# Reshaping a minibinder against a DinB family protein

We begin with a 66-residue minibinder that rests its first and third helices and its C-terminal loop against a DinB family protein from an Acidimicrobiia bacterium. Every structure and binding effect here is a model's prediction, and none is an experimental finding.

Here is the target: MERPIRSKAVSERQNLAEFLDYQRATILLKTHGLDSTQAATRSVTPSTLTLAGIVKHLAWVEDHWFQWIFNGVDTIEPWASAPFDQDRDWEFNTARDDDIADTRILYEQACERSRRVYEGAGLDDLSVGMRDNEPFSMRWIMLHMIEETARHAGQADLLREAIDGETGQ

And here is the starting design: MSPSQRRRFMRGLRRLRRRALEEGDFELADQILAVLTSPISDEELYYFLYYFQRKSKNGFFYRYYR

Computed backbone of the complex, before any changes:
């Protein structure tokens, strides 16, 4: 399975978009060919992380930053009904109940919703939402998404290797 | 601001008003409605969007780490 390229001498927007797409593709690669039982396995003791949990979490993170924070639109399902106030790790804890194929589609769809947002925005455009009384630029959000997705891709590397010996970054 | 940015910010104000109504903060909801129904400039829209978020009990967000 080939990942998208990361062009070198291109605009900042293209660099950010391609770096994020590369990490998104890495997440999908690390779950490719696994059944739901394998994807739900806590394969790196003592961690409770699973590949399924990481993918579901990243689907939420995509919608959270680009839909909820940047665009100011209401939360959609499954996040809208999620009891995050009672279970802060709800998406991680419930991923084992889902078919991994459906979770991969959920993530792919969230990524596509995100692309539509930043394709139409300038990098200096400010978010509707704030944290600590400050809004975020689109540039900041894209950098954060690259950072978070890449850290989880590193976790996924080890989880996958422990399941079936597949290596590579 | 571009027309799409202005629409996005107006949507944000409408969502804040809905939250204020849900929380029973009718004074805040009325203040936001007054802005939504007034001919405000782009600069005023920036100011009010962030001003009303600061006054909202829960804002847009429940925090989630990781």
């Amino acid at each position: 399975m080939e990942r998208p390229i990361r062009s070198k001498a291109v605009s900042e927007r293209q660099n950010l978009a391609e770096f994020l797409d590369y990490q998104r593709a890495t997440i999908l690669l690390k779950t490719h060919g696994l059944d739901s039982t394998q994807a739900a396995t806590r394969s790196v003791t003592p961690s409770t992380l699973t590949l399924a949990g990481i993918v579901k979490h990243l689907a939420w993170v995509e919608d959270h930053w680009f839909q909820w924070i940047f665009n100011g639109v209401d939360t959609i399902e499954p996040w809208a009904s999620a009891p995050f106030d009672q279970d802060r790790d709800w998406e991680f804890n419930t991923a084992r109940d889902d078919d991994i194929a459906d979770t991969r589609i959920l993530y792919e769809q969230a990524c596509e919703r995100s692309r539509r947002v930043y394709e139409g925005a300038g990098l200096d455009d400010l978010s509707v939402g704030m944290r600590d009384n400050e809004p975020f630029s689109m540039r900041w959000i894209m950098l954060h998404m690259i950072e978070e997705t890449a850290r989880h891709a590193g976790q996924a590397d080890l989880l996958r290797e422990a399941i079936d010996g597949e290596t590579g970054q | 601001m571009s027309p799409s940015q202005r629409r996005r910010f107006m949507r944000g104000l409408r969502r804040l008003r809905r939250r204020a109504l849900e929380e029973g903060d009718f004074e805040l909801a009325d203040q936001i409605l007054a802005v939504l129904t007034s001919p405000i400039s782009d600069e005023e829209l920036y100011y009010f969007l962030y001003y009303f978020q600061r006054k909202s009990k829960n804002g847009f967000f429940y925090r989630y780490y990781r």

Residues belong to the binder unless I assign them to the target. Along helix 1, R8 and F9 lie against target V128, while R15 and R18 form salt bridges with target D74. Helix 3 meets the target loop around M130, and in the binder's tail, F60 and F61 settle near target W68 and G129. We compare each mutant with the reference, meaning the best design so far.

## F9P

Basically, F9P pushes predicted binding sharply downward. F9 rests against target V128, but with proline the binder can no longer be placed reliably. Proline lacks a backbone amide hydrogen, so it probably disrupts helix 1.

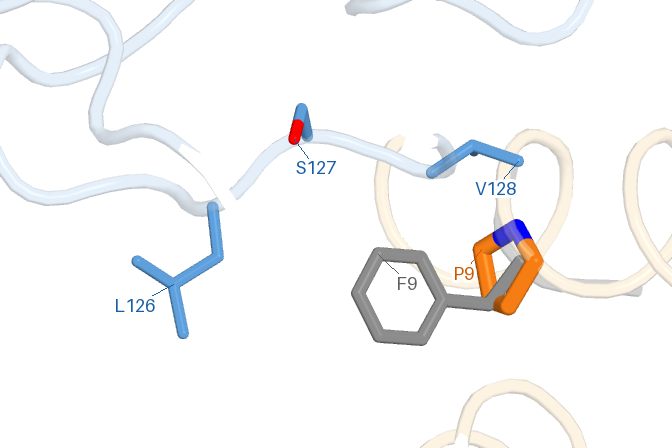
F9P beside target L126, S127 and V128, with the old side chain gray, the new one orange and target residues blue. Only one of the repeated predictions is pictured each time, with dashes for its possible hydrogen bonds; the text follows the consensus of the predictions, so the two can differ.

## F9M

After F9M, the binder is expected to bind much as before. Methionine only grazes target V128, so the aromatic ring seems dispensable if its replacement is hydrophobic and suits a helix. The reference keeps F9.

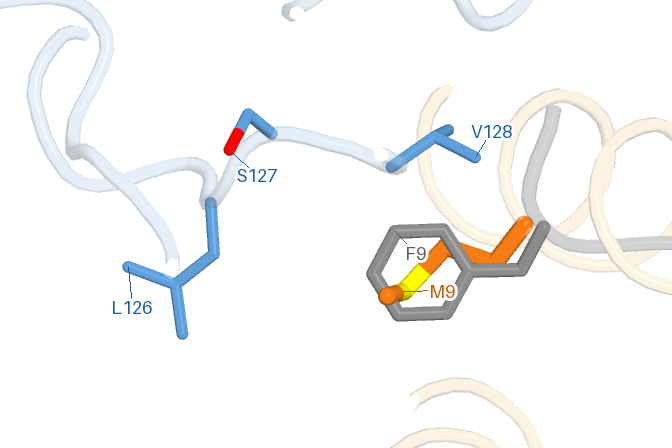
F9M beside target L126, S127 and V128.

## R18L

Introducing R18L leaves predicted affinity about unchanged. The salt bridge to target D74 disappears and leucine finds no lasting partner, perhaps at little cost because R15 still pairs with that aspartate. The substitution is not kept.

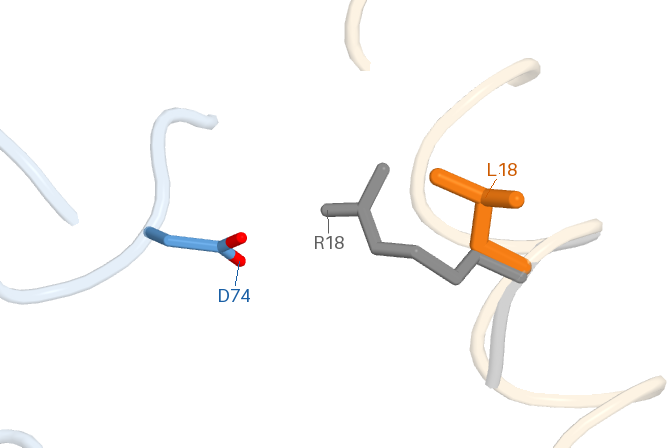
R18L with target D74.

## R15L

Under R15L, the computed affinity moves upward. Arginine lies across target W68, G72, V73 and D74; leucine gives up the salt bridge but still touches target W68 and D74, and R19 now also reaches the tryptophan. A compact hydrophobic side chain may suit that ring better. This mutant becomes the reference.

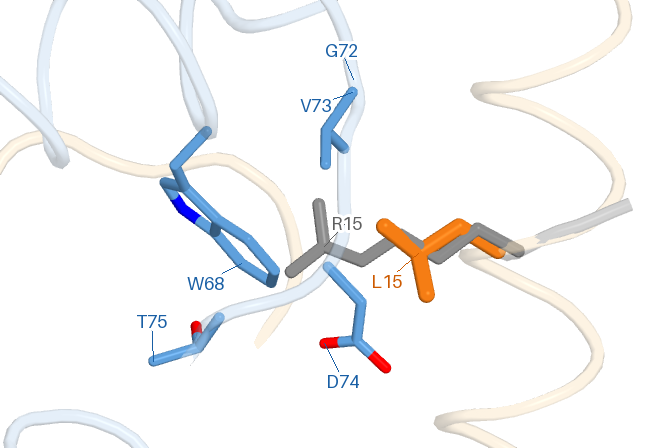
R15L among target W68, G72, V73 and D74.

## F61E

Predicted affinity following F61E turns out higher. In the reference, F61 only brushes target H64, W68 and M130, and glutamate makes no persistent contact, so the local contacts don't explain the gain. Elsewhere, Y46 and L49 come to rest on target M130, possibly reflecting a better-seated helix 3. We carry F61E forward with R15L.

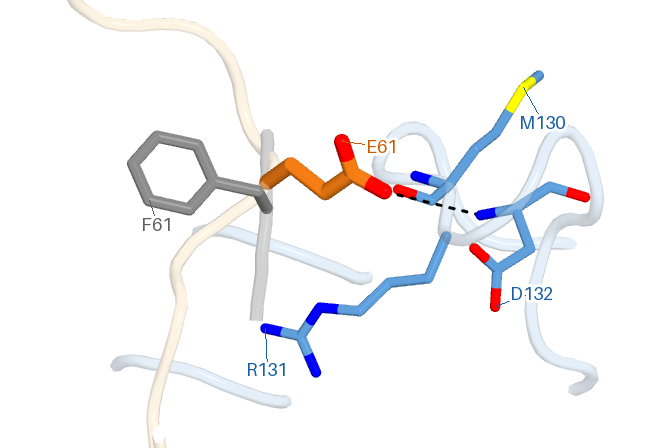
F61E near target M130, R131 and D132.

## R8Y

The R8Y variant is predicted to lose a great deal of affinity. Arginine pairs with target D125, hydrogen-bonds to the backbone of target L126 and lies against target F70, N71 and V128. Tyrosine touches only target N71 and V73; its rigid, neutral ring apparently cannot reproduce that network.

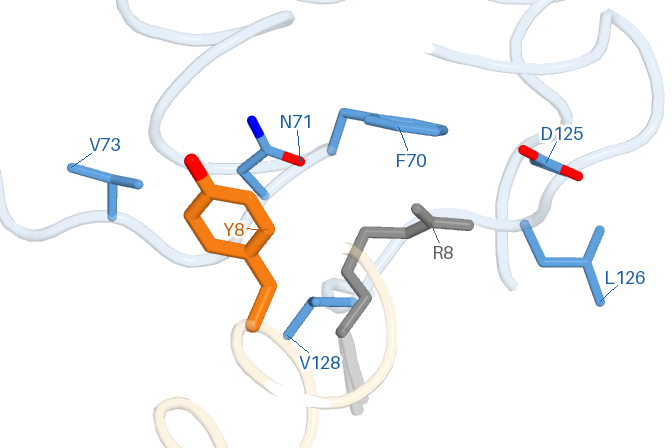
R8Y among target F70, N71, V73, D125 and V128.

## Y62D

Basically, Y62D drives modelled binding far downward. Tyrosine leans on target H64, whereas aspartate hydrogen-bonds to it, forms a salt bridge with target R131 and touches target W65, I69 and M130. These richer contacts don't explain the loss, though stripping water from a charge in a partly hydrophobic site may be costly.

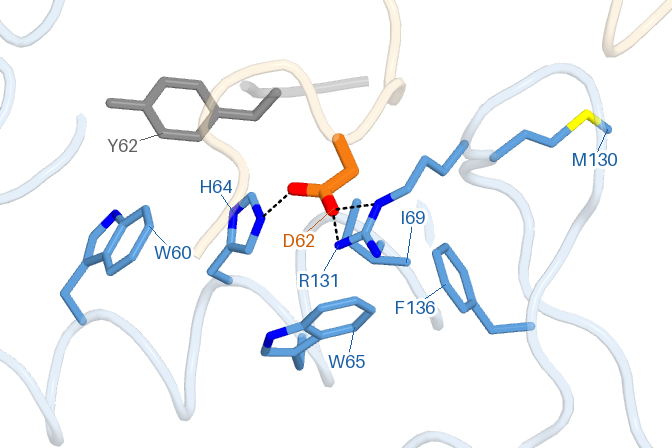
Y62D among target H64, W65, I69, M130 and R131.

## N58T

After N58T, the binder is predicted to hold on about as tightly. Both side chains merely skim target W68, suggesting a peripheral position. The reference stays as it is.

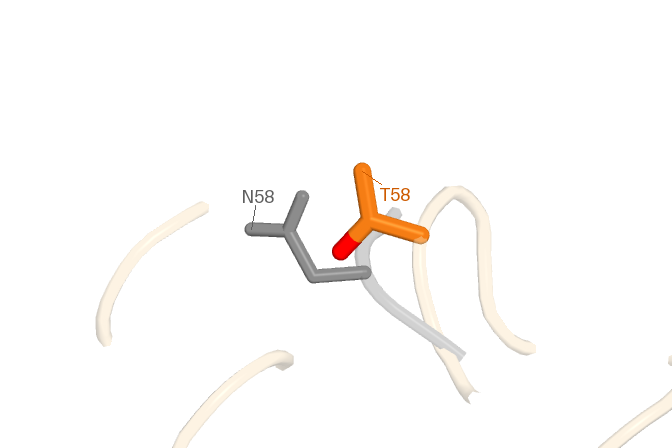
N58T, with no target residue close enough to draw.

## R19S

Introducing R19S decreases predicted affinity. Arginine lies against target W68 and forms a salt bridge with target D74. Serine, short and uncharged, does neither, which probably accounts for the decline.

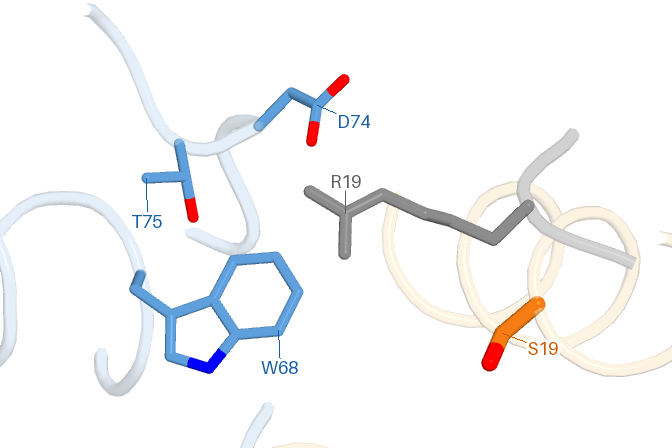
R19S near target W68, D74 and T75.

## E61D

Under E61D, the modelled affinity moves downward. Aspartate gains a salt bridge to target R131 where glutamate has no stable partner, but Y46 and L49 come away from target M130. Those contacts arrived with F61E, so the seating of helix 3 may matter more than the added charge pair.

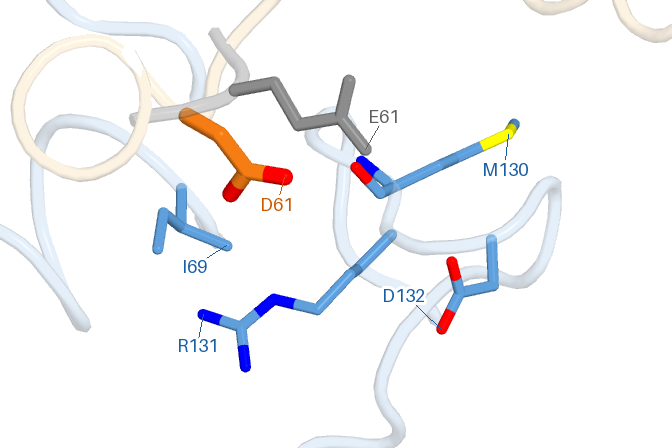
E61D near target I69, M130, R131 and D132.

## G12N

Computed affinity following G12N turns out far lower. Glycine sits just within reach of target V128, and with asparagine no dependable bound arrangement emerges. Helix 1 plausibly passes too close to the target here to fit that side chain.

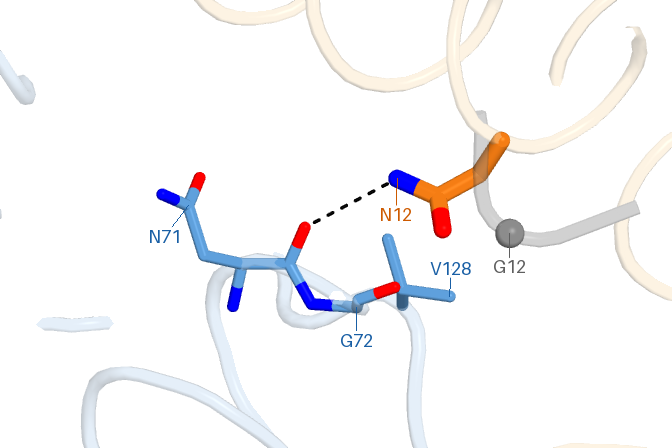
G12N beside target N71, G72 and V128.

## R18K

The R18K variant is expected to gain affinity. In the current reference, R18 no longer holds any consistent contact, and lysine restores the salt bridge to target D74. That bridge was dispensable in R18L, but it may count for more now that R15 is gone. R18K joins the reference.

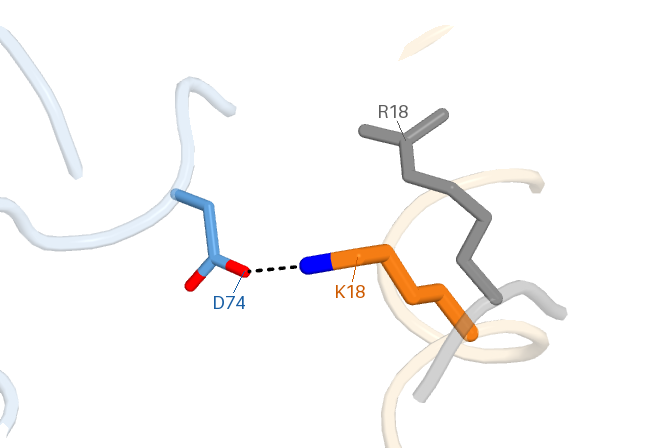
R18K with target D74.

## R54E

Basically, R54E pushes predicted binding neither up nor down. Neither residue engages the target consistently, which is presumably why reversing the charge is tolerated. We keep R54.

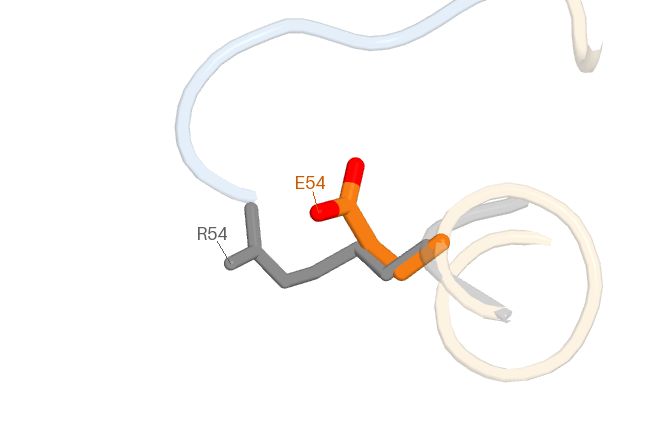
R54E, with no target residue near enough to show.

## Y50Q

After Y50Q, the modelled binder holds roughly as before. Glutamine loses tyrosine's packing against target D132 and N133, but keeps the contact with target M130 and the hydrogen bond to the backbone of target N133. Those two may be enough, although the reference retains Y50.

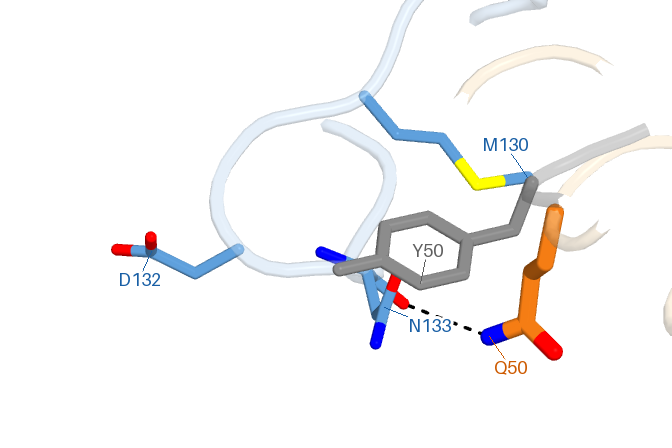
Y50Q beside target M130, D132 and N133.

## K55R

Introducing K55R leaves computed affinity essentially where it is. The charge is conserved and neither side chain makes lasting contact with the target, so the substitution is not carried forward.

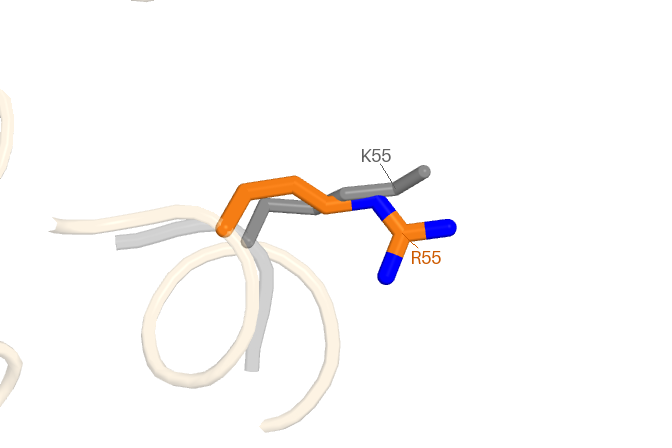
K55R, with no target residue within drawing distance.

## R8K

Under R8K, the predicted affinity moves steeply downward. Lysine still touches target F70, N71 and V128 and hydrogen-bonds to the target backbone, but the salt bridge to target D125 is gone, and Q5 lets go of target L126. Together with R8Y, this suggests that the site needs arginine's broad guanidinium group as well as its charge.

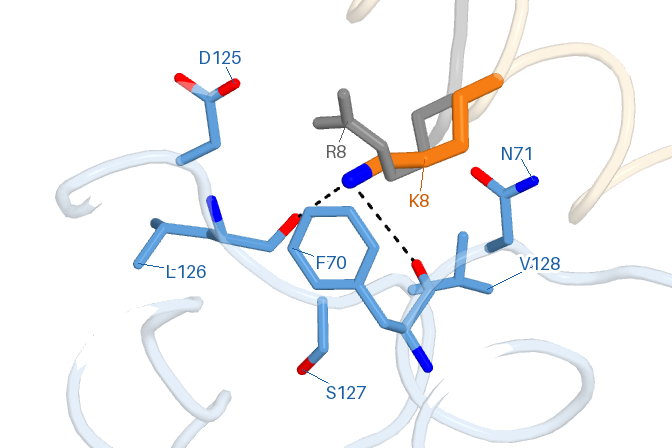
R8K among target F70, N71, D125, L126 and V128.

## F60I

Modelled affinity following F60I turns out much lower. Phenylalanine spans target W68, G72, V128 and G129. Isoleucine loses target G72 and V128, and a new backbone hydrogen bond with target M130 does not compensate. The flat ring seems to bridge two stretches of the target in a way that this branched side chain cannot.

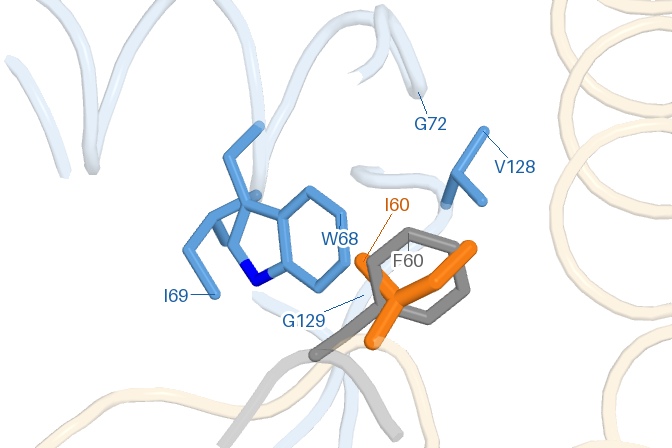
F60I among target W68, G72, V128 and G129.

## F60L

The F60L variant is predicted to lose affinity, though less severely than F60I. Leucine keeps target W68 and V128 but misses target G72 and G129. Hydrophobicity alone therefore appears insufficient, and F60 stays.

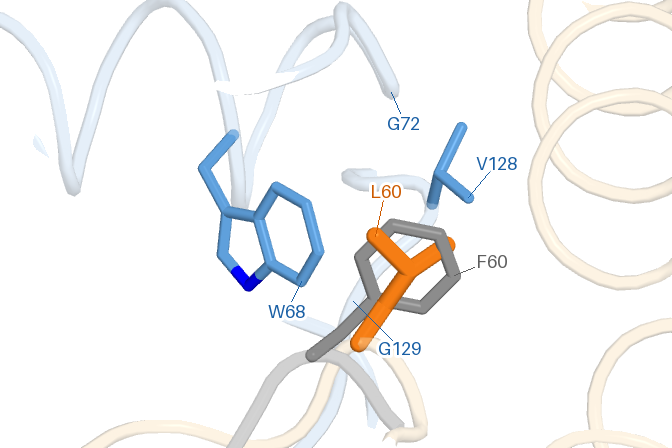
F60L among target W68, G72, V128 and G129.

## S4R

Basically, S4R leaves predicted binding about level. Serine has no regular partner, and arginine adds a salt bridge to target D125. That may bring little because R8 already pairs with the same aspartate. The reference is unchanged.

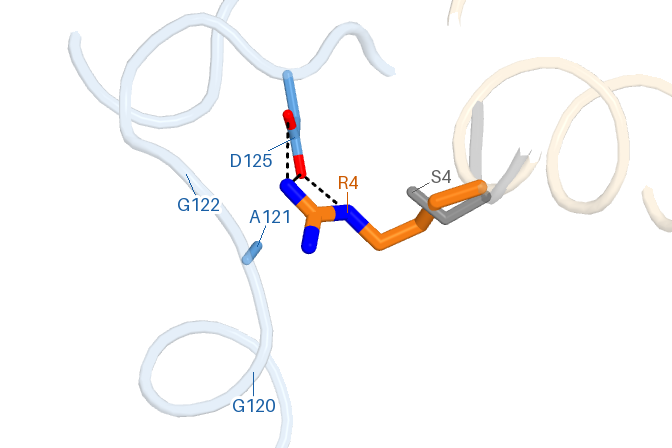
S4R near target G120, A121, G122 and D125.

## R15L, R18K and F61E together

The best design carries these three substitutions, and it is predicted to bind far better than the start, with a confidently modelled interface.

Here is its sequence: MSPSQRRRFMRGLRLLRKRALEEGDFELADQILAVLTSPISDEELYYFLYYFQRKSKNGFEYRYYR

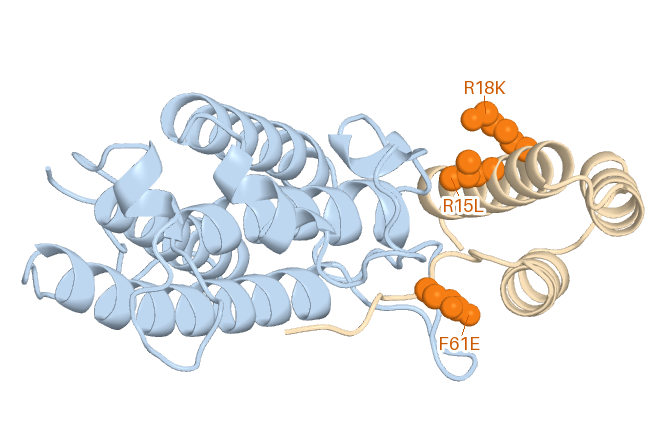
The final complex, with the target pale blue, the binder pale orange and the side chains changed by R15L, R18K and F61E as orange spheres.

So what does this target want? The predictions favor arginine at position 8, tying target F70 and N71 to target D125 and L126, and phenylalanine at 60, spanning target W68 and V128. Around target W68 and D74, they favor leucine at 15, backed by lysine at 18 and arginine at 19. In the tail they prefer tyrosine to aspartate at 62, and glutamate to phenylalanine or aspartate at 61, possibly because Y46 and L49 then sit against target M130. Positions 4, 50, 54, 55 and 58 tolerate the substitutions tried, and position 9 accepts methionine.

The predictions argue against proline at 9, against replacing glycine with asparagine at 12, and against seemingly conservative swaps at 8 and 60. Nor do they reward every new salt bridge: those to target R131 accompany weaker predicted binding, so judge each added charge by what happens to the packing around it.